A tryptophan, set in a loop far along the sequence from most of its neighbors, marks this site on 8-oxo-dGTP diphosphatase from Lactiplantibacillus. Variants of a 64-residue minibinder were ranked against the site, each made from and compared with the best design so far, the incumbent. Every structure and binding effect described here was computed, not measured.

Target sequence: MVQIIAHTLVTAGHDILILKRNQVEHGRPNVDASYWDLPGGCALANELPQVAAKRECWEETGLKVQTERVIWEDSTFDKAKNQVYTRLVYSAQAFVTRPTVNLDLTEHMAFLWMKPELILTNIRIVPYLKPILTRLV

Starting binder: GIKLTVFRTVESGDISDEDLKDIGQQVYNDVAEVAKTKSKEGVRKKFDELKEGFINKDFKLEFL

A model of the two together, with the target as the first chain:
């Protein structure tokens, strides 16, 4: 069975929203703790990927977004978990100005609104996100 | 309370002054929220953790 990971690429003007994970989660070092990521997470049982993308965005940031379309797909096989993961990234309703973010501090420690080109040159981002942002520059 | 300044030491030549100021303001806002409820030590820890996510770590934190 494939595990879906669903994300939102949330835009405000020319900026996108990125989140930084906590370095320690549940008393253990977090994998990719130095890296910034998009809002997102695993779909629940019987949950549509688009719904998962919106739910995770709301839980993590307090933003209620409308997903437009899938702009990116990739799949990987995690040998340790014997699990195929399929990642879907949705474009989300653009904003003219930055909305208020209410970050869930149990999972993330910071957020930034930043132009894709500045992210690529200044921010340590998760590997899957690099080709996505490169296409937006 | 705790007063703090966040600034970046790299030259702005390959990034506009406006964008540099905006990034600095966002970093300040993230750290300043901790300052409302935490010690200077807690603020320093938050700032150091935040910096690890930048390719260029030339941000400075000063207490006033």
């Amino acid at each position: 069975m494939v595990q879906i990971i669903a994300h939102t690429l949330v835009t405000a003007g020319h900026d996108i929203l990125i989140l930084k994970r906590n370095q320690v989660e549940h008393g253990r070092p977090n994998v990719d703790a130095s890296y910034w990521d998009l809002p997102g997470g695993c779909a629940l049982a019987n949950e549509l990927p688009q719904v998962a993308a919106k739910r995770e965005c709301w839980e993590e940031t307090g933003l209620k977004v409308q997903t437009e379309r899938v702009i990116w797909e990739d799949s990987t096989f995690d040998k340790a978990k014997n699990q195929v993961y399929t990642r879907l990234v949705y474009s989300a309703q653009a904003f003219v100005t930055r909305p208020t973010v209410n970050l869930d501090l149990t999972e993330h420690m910071a957020f930034l609104w930043m132009k894709p080109e500045l992210i690529l040159t200044n921010i340590r981002i998760v590997p899957y996100l690099k080709p996505i942002l490169t296409r937006l520059v | 309370g705790i007063k703090l300044t966040v600034f970046r030491t790299v030259e702005s030549g390959d990034i506009s002054d406006e964008d540099l100021k905006d990034i600095g303001q966002q970093v300040y806002n993230d750290v300043a929220e901790v300052a409302k409820t935490k010690s200077k030590e807690g603020v320093r820890k938050k700032f150091d953790e935040l910096k690890e996510g930048f390719i260029n770590k030339d941000f400075k934190l000063e207490f006033l």

The binder faced the target mainly with helices 1 and 2 and their adjoining loops. Every swap below is in the binder, and its contact partners belong to the target.

## Variant 1: F54V

Binder F54, in the loop after helix 2, rested against target I123 and was swapped for valine. F54V vs. the incumbent: far weaker predicted binding. The variant could not be placed reliably on the target, and F54 stayed. Valine is also hydrophobic, but was probably too short to cover the surface that the aromatic ring reached.

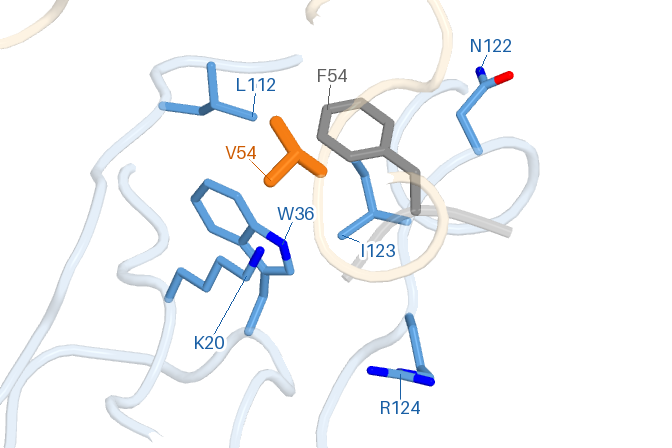
F54V is shown with the old side chain in gray, the new one in orange, and target K20, W36, L112, N122, I123 and R124 in blue. Here and below, any dashes link polar atoms that lie close in one sampled model; the text goes by what most predictions agree on, which may be fewer bonds.

## Variant 2: E52G

Glycine replaced E52, a helix 2 residue that only grazed target Q23, S34 and R124. The predicted interaction lost much of its strength against the incumbent. No trustworthy binding mode emerged, and the swap was dropped. Such faint contacts hardly explain the loss, although glycine may have loosened the end of the helix while also removing a useful charge.

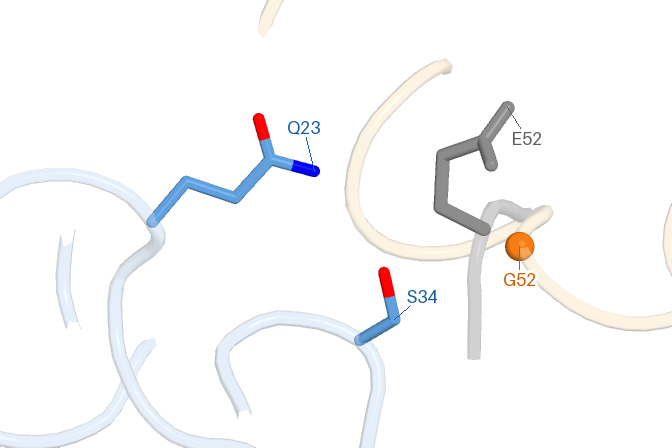
E52G is overlaid on the earlier design's pose, beside target Q23 and S34.

## Variant 3: Q26Y

Q26, in helix 1, lay against target L112 and W113 and hydrogen-bonded to the W113 backbone. According to the structural model, Q26Y greatly decreased binding. The variant's position was uncertain, and glutamine was retained. A slim amide can both donate and accept hydrogen bonds at an exposed backbone, in a geometry that a bulky phenol probably could not copy.

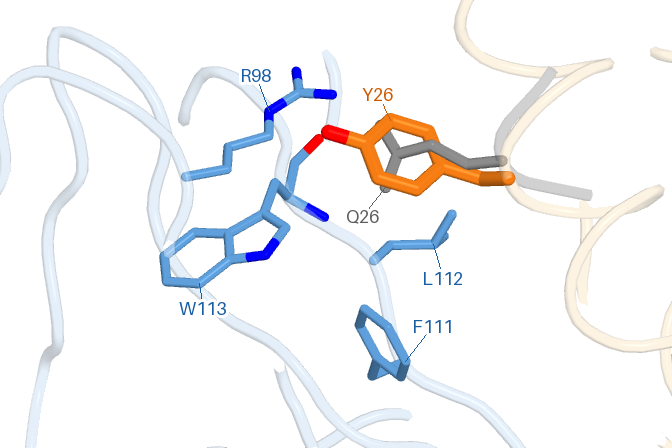
Q26Y is superimposed on the earlier pose, with target R98, F111, L112 and W113.

## Variant 4: Q26D

The same glutamine, with its bond to the target W113 backbone, next became aspartate. My guess from the prediction is that Q26D weakened binding severely. It yielded no dependable complex and was set aside. Aspartate is shorter and, when charged, cannot donate a hydrogen bond. Together with tyrosine, it suggested a need for glutamine's particular reach and chemistry.

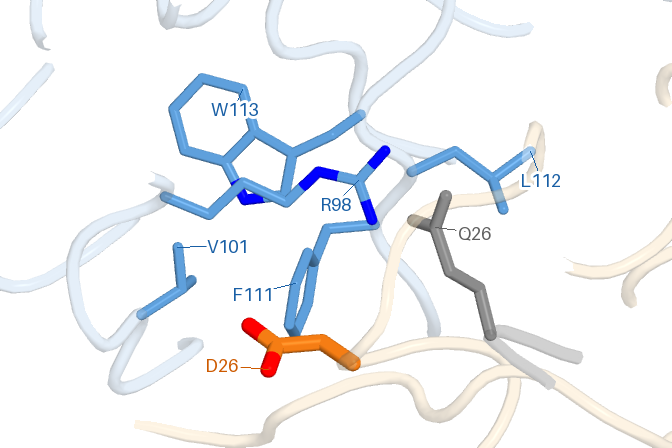
Q26D is placed on the earlier pose, among target R98, V101, F111, L112 and W113.

## Variant 5: G53Y

At the end of helix 2, the backbone of G53 hydrogen-bonded to target W36, the loop tryptophan, and to the R124 backbone. Against the incumbent, G53Y was predicted to bind far more weakly. Its placement was unresolved, so glycine remained. Having no side chain lets glycine bring backbones close together, and tyrosine plausibly obstructed that approach.

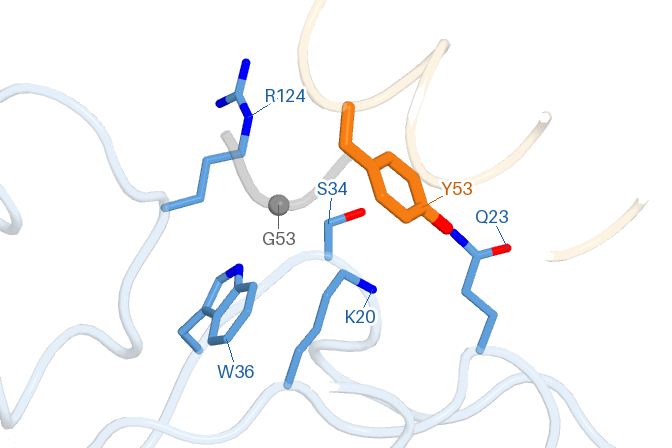
G53Y is overlaid on the earlier pose, with target K20, Q23, S34, W36 and R124.

## Variant 6: D30N

D30, in helix 1, leaned on target A110 and was exchanged for its amide counterpart. The modelled interaction gained strength, and the D30N variant became the incumbent. N30 kept the A110 contact and added a hydrogen bond to the F111 backbone. Asparagine has nearly the shape of aspartate, so the benefit probably came from supplying a donor and removing a charge beside the target strand.

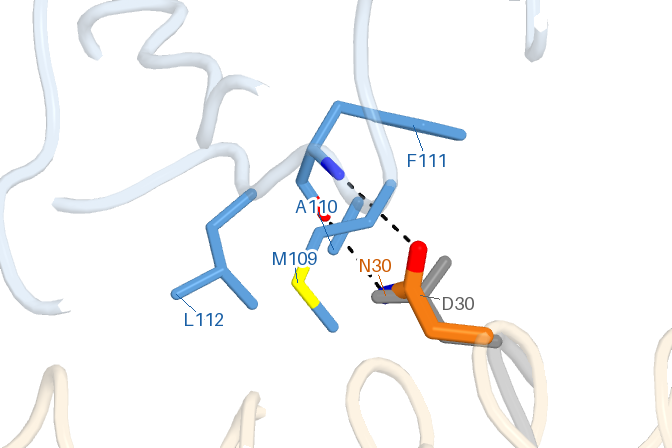
D30N appears beside target M109, A110, F111 and L112.

## Variant 7: N30V

Valine then replaced N30, which touched target A110 and bonded to the F111 backbone. In the structural model, N30V sharply decreased binding. No convincing arrangement was found, and N30 was carried forward. Valine's branched, nonpolar side chain cannot hydrogen-bond, which suggested that being neutral was not enough here and that the amide itself mattered.

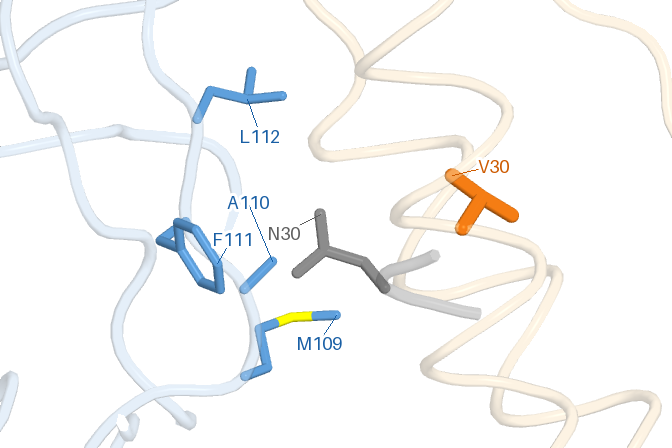
N30V is superimposed on the earlier pose, near target M109, A110, F111 and L112.

## Variant 8: Q26Y with N30 present

Q26Y was made again, now in the design carrying N30, where Q26 still contacted target L112 and W113 and bonded to the latter's backbone. My reading of the prediction is that it greatly weakened binding. Again the complex was ill defined, and Q26 stayed. The amide one helical turn away apparently could not stand in for this one.

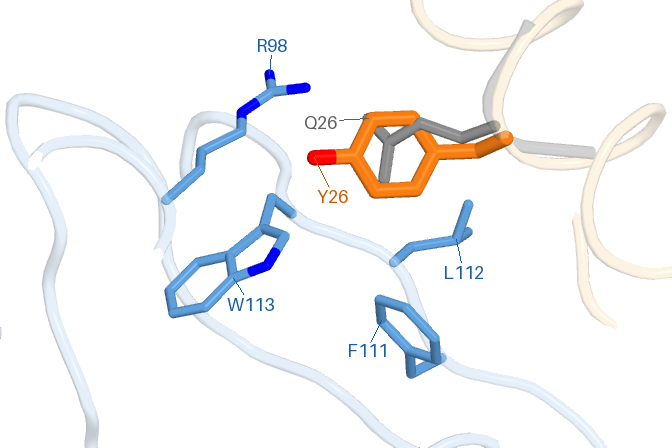
Q26Y is set on the earlier pose, alongside target R98, F111, L112 and W113.

## Variant 9: E52M

In this incumbent, E52 hydrogen-bonded through its own backbone to target R124. E52M vs. the incumbent: probably weaker, by prediction. Methionine preserved that bond but was not adopted. The contacts therefore left any loss unexplained, though an acidic side chain may suit the polar surroundings better than a hydrophobic one.

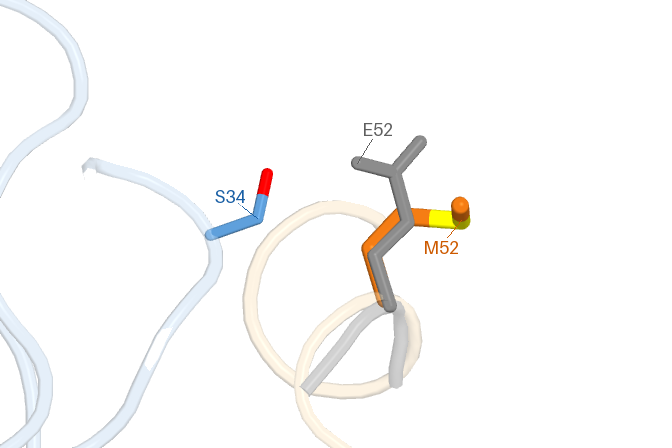
E52M is shown next to target S34.

## Variant 10: F54I

Isoleucine took the place of F54, which sat against target I123 and now also bonded to R124 through its backbone. The computed interaction lost a great deal of strength against the incumbent. The variant had no reliable placement and was discarded. Since valine had fared similarly, this position seemed to need a larger or flatter group than these beta-branched residues offer.

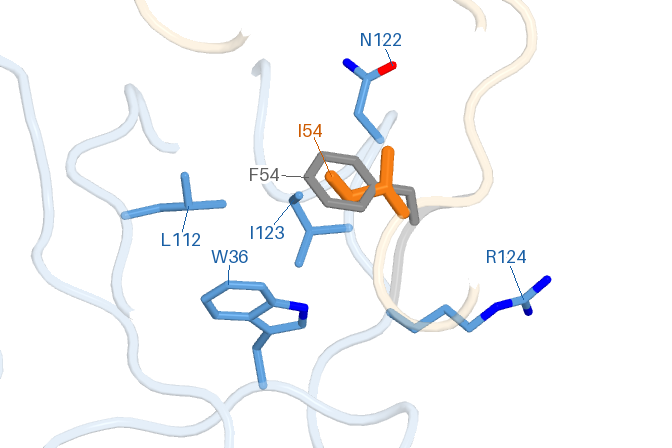
F54I is overlaid on the earlier pose, with target W36, L112, N122, I123 and R124.

## Variant 11: D58S

D58, in binder strand 2, only brushed target T121 and N122. According to the structural model, D58S left binding essentially unaffected. Serine made no persistent contact with the target, and the incumbent kept D58. A residue this peripheral probably had little to lose.

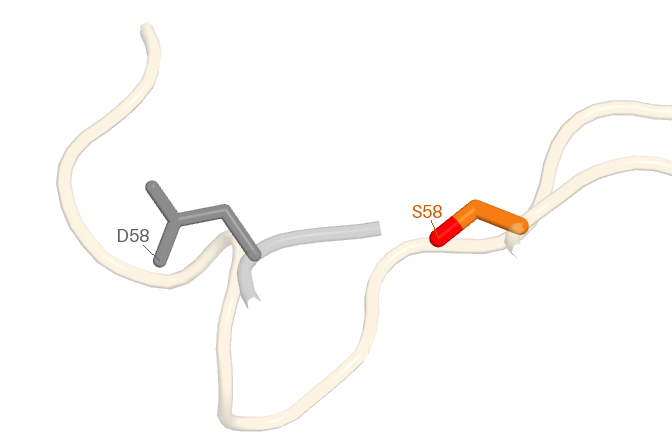
D58S is shown with the old binder overlaid on the new pose and no target residue near enough to draw.

## Variant 12: K46Y

K46, in helix 2, lay along target M109 and hydrogen-bonded to its backbone. Going by the prediction, my guess is that K46Y strengthened binding, and it joined N30 in the incumbent. Tyrosine made the same kinds of contact, perhaps offering methionine a broader, more rigid surface than lysine had.

Elsewhere, binder F54 gained contact with target W36, while binder D22 came near the like-charged target D15. Bonds from the backbones of binder E49 and F54 to target K20 and R124, respectively, disappeared. With so much shifting, the cause remained uncertain.

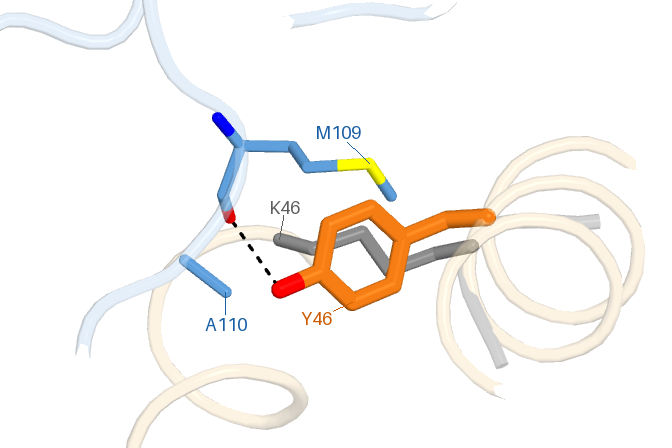
K46Y appears with target M109 and A110.

## Variant 13: K57I

K57, in strand 2, made only glancing contact with target T121 and N122. Compared with the incumbent, K57I was predicted to bind more strongly, and it was kept. Isoleucine settled against N122. Binder D14 gained hydrogen bonds to target T121 and N122, binder N56 bonded to the T121 backbone, and binder D22 no longer sat near target D15.

Bonds from binder G53 to target W36 and from binder D58 to target T121 were lost. Isoleucine favors strands and may have seated this edge of the binder better. It also removed a positive charge that had been close to target R124 in the starting design.

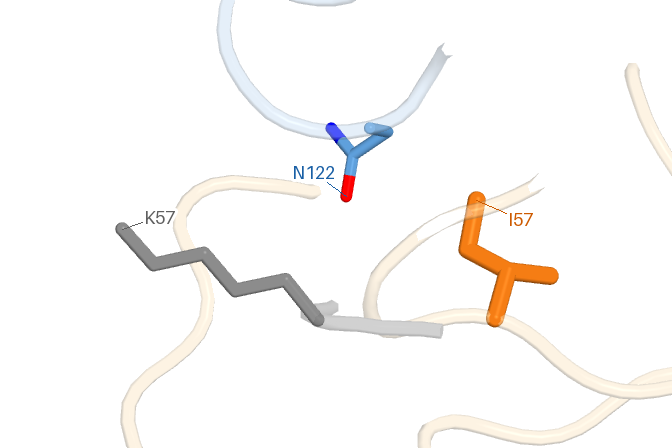
K57I is shown beside target N122, with the old binder overlaid on the new pose.

## Variant 14: I55V

Valine shortened loop residue I55, which contacted target N122, I123 and R124 and shared a backbone-to-backbone hydrogen bond with N122. The predicted interaction kept about the strength of the incumbent, so I55 stayed. V55 lost the I123 contact but held the others, and binder E49 came off target M109. The preserved backbone bond probably mattered more than the extra carbon.

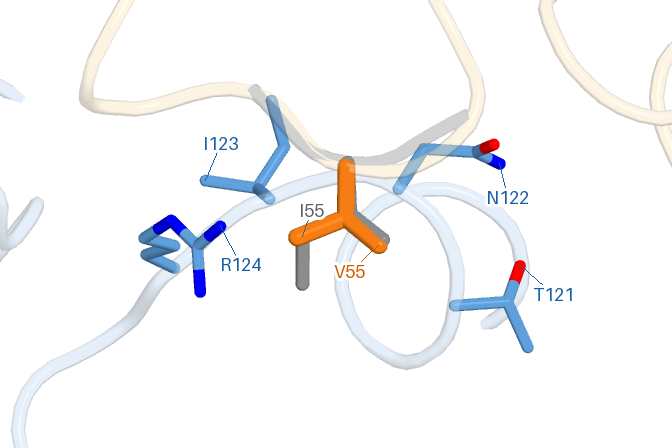
I55V is drawn among target T121, N122, I123 and R124.

## Variant 15: E52D

By now, E52 hydrogen-bonded to target Q23 as well as bonding to R124 through its backbone. The structural model indicated that E52D left binding about the same, and E52 remained. Aspartate kept the R124 bond and reached S34 instead of Q23. Set beside glycine and methionine, though those were tried in earlier designs, this suggested that either acid could suit the polar patch.

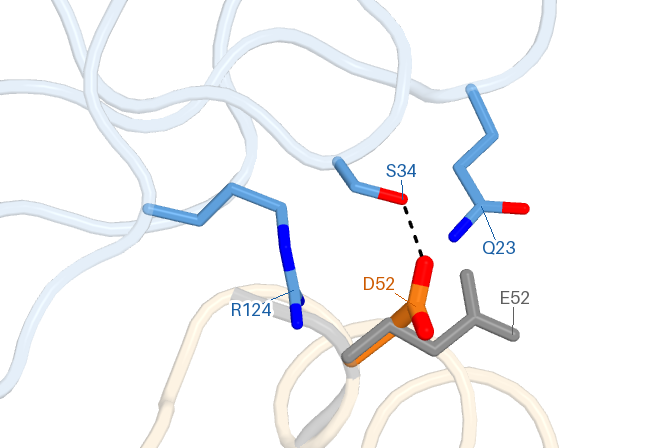
E52D appears with target Q23, S34 and R124.

## Variant 16: L50M

L50, in helix 2, pressed against target W36. My guess, following the computation, is that L50M left binding roughly unchanged. Methionine only skimmed K20, W36, M109 and A110, and binder E49 lost its contact with target M109. These looser contacts did not explain the tie, unless a hydrophobic residue of similar size was sufficient. Leucine was retained.

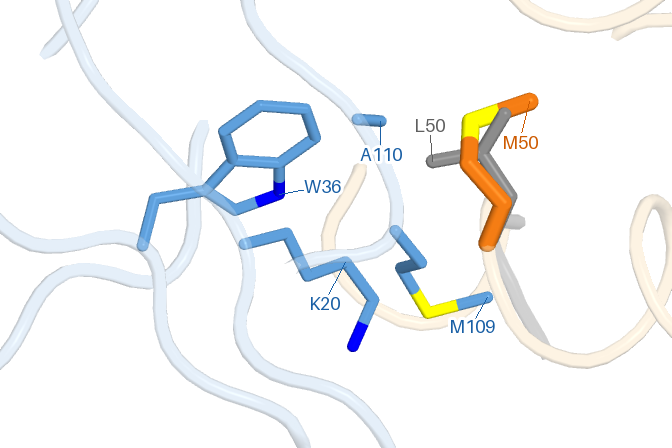
L50M is shown with target K20, W36, M109 and A110.

## Variant 17: D22E

D22, in helix 1, formed a salt bridge with target R98. D22E vs. the incumbent: about equivalent in predicted binding. Glutamate kept the bridge, and binder G53 regained its backbone bond to target W36. Arginine's long, flexible side chain could presumably meet an acid of either length. The incumbent was unchanged.

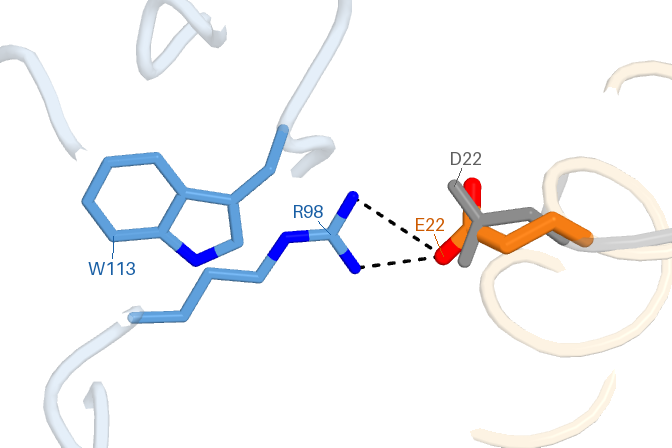
D22E is drawn beside target R98 and W113.

## Variant 18: D14E

Glutamate lengthened D14, a loop residue that hydrogen-bonded to target T121 and N122. The modelled interaction held roughly the incumbent's strength, and D14 stayed. E14 gave up those bonds and merely grazed L118, while binder E49 lost contact with target M109. Exposed hydrogen bonds compete with water, which may be why these seemed dispensable.

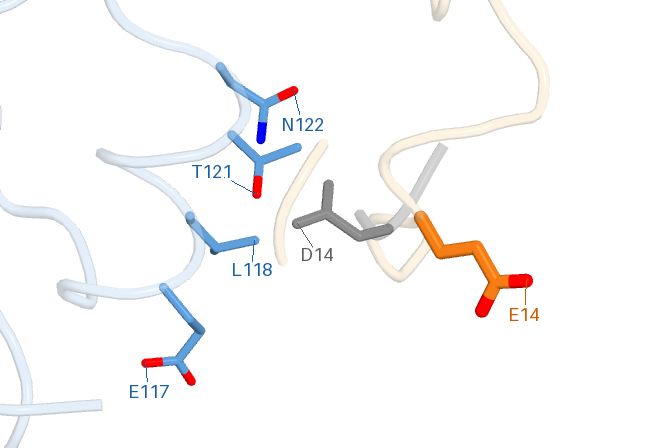
D14E appears near target E117, L118, T121 and N122.

## The final design and what the target favors

The best design overall was variant 13, carrying D30N/K46Y/K57I. It ranked far above the start in predicted binding, and its interface was modelled with confidence.

Final binder: GIKLTVFRTVESGDISDEDLKDIGQQVYNNVAEVAKTKSKEGVRKYFDELKEGFINIDFKLEFL

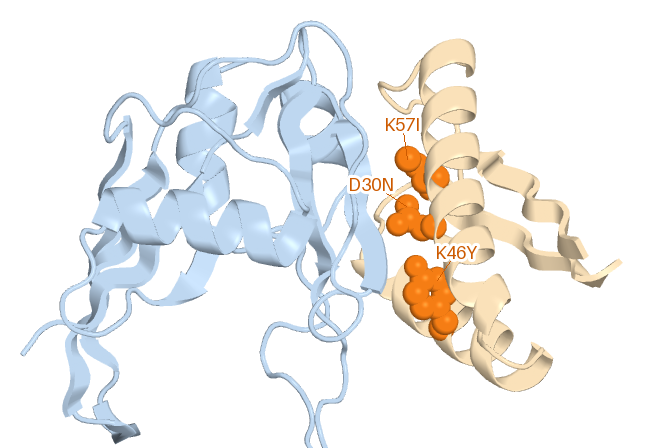
The whole final complex shows the target in pale blue and the binder in pale orange, with the side chains changed by D30N/K46Y/K57I as orange spheres.

The predictions favored a binder that engaged the target's backbone. On helix 1, that meant amides: glutamine at 26 for target W113 and asparagine at 30 for target F111. Helix 2 did better with tyrosine than lysine at 46, against target M109. Glycine at 53 allowed a close approach to target R124, phenylalanine at 54 covered target W36, L112 and I123, and isoleucine was preferred to lysine at 57, beside target N122.

Other binder positions were more forgiving in the predictions, accepting either acid at 14, 22 and 52, leucine or methionine at 50, isoleucine or valine at 55, and aspartate or serine at 58. Binder I15 and I23 met target L118 and M114, respectively, and binder D19 formed a salt bridge with target K115, but none was varied. The choices to avoid, as predicted, were tyrosine or aspartate at 26, valine or aspartate at 30, glycine and probably methionine at 52, a bulky residue at 53, and a smaller, beta-branched side chain in place of the ring at 54.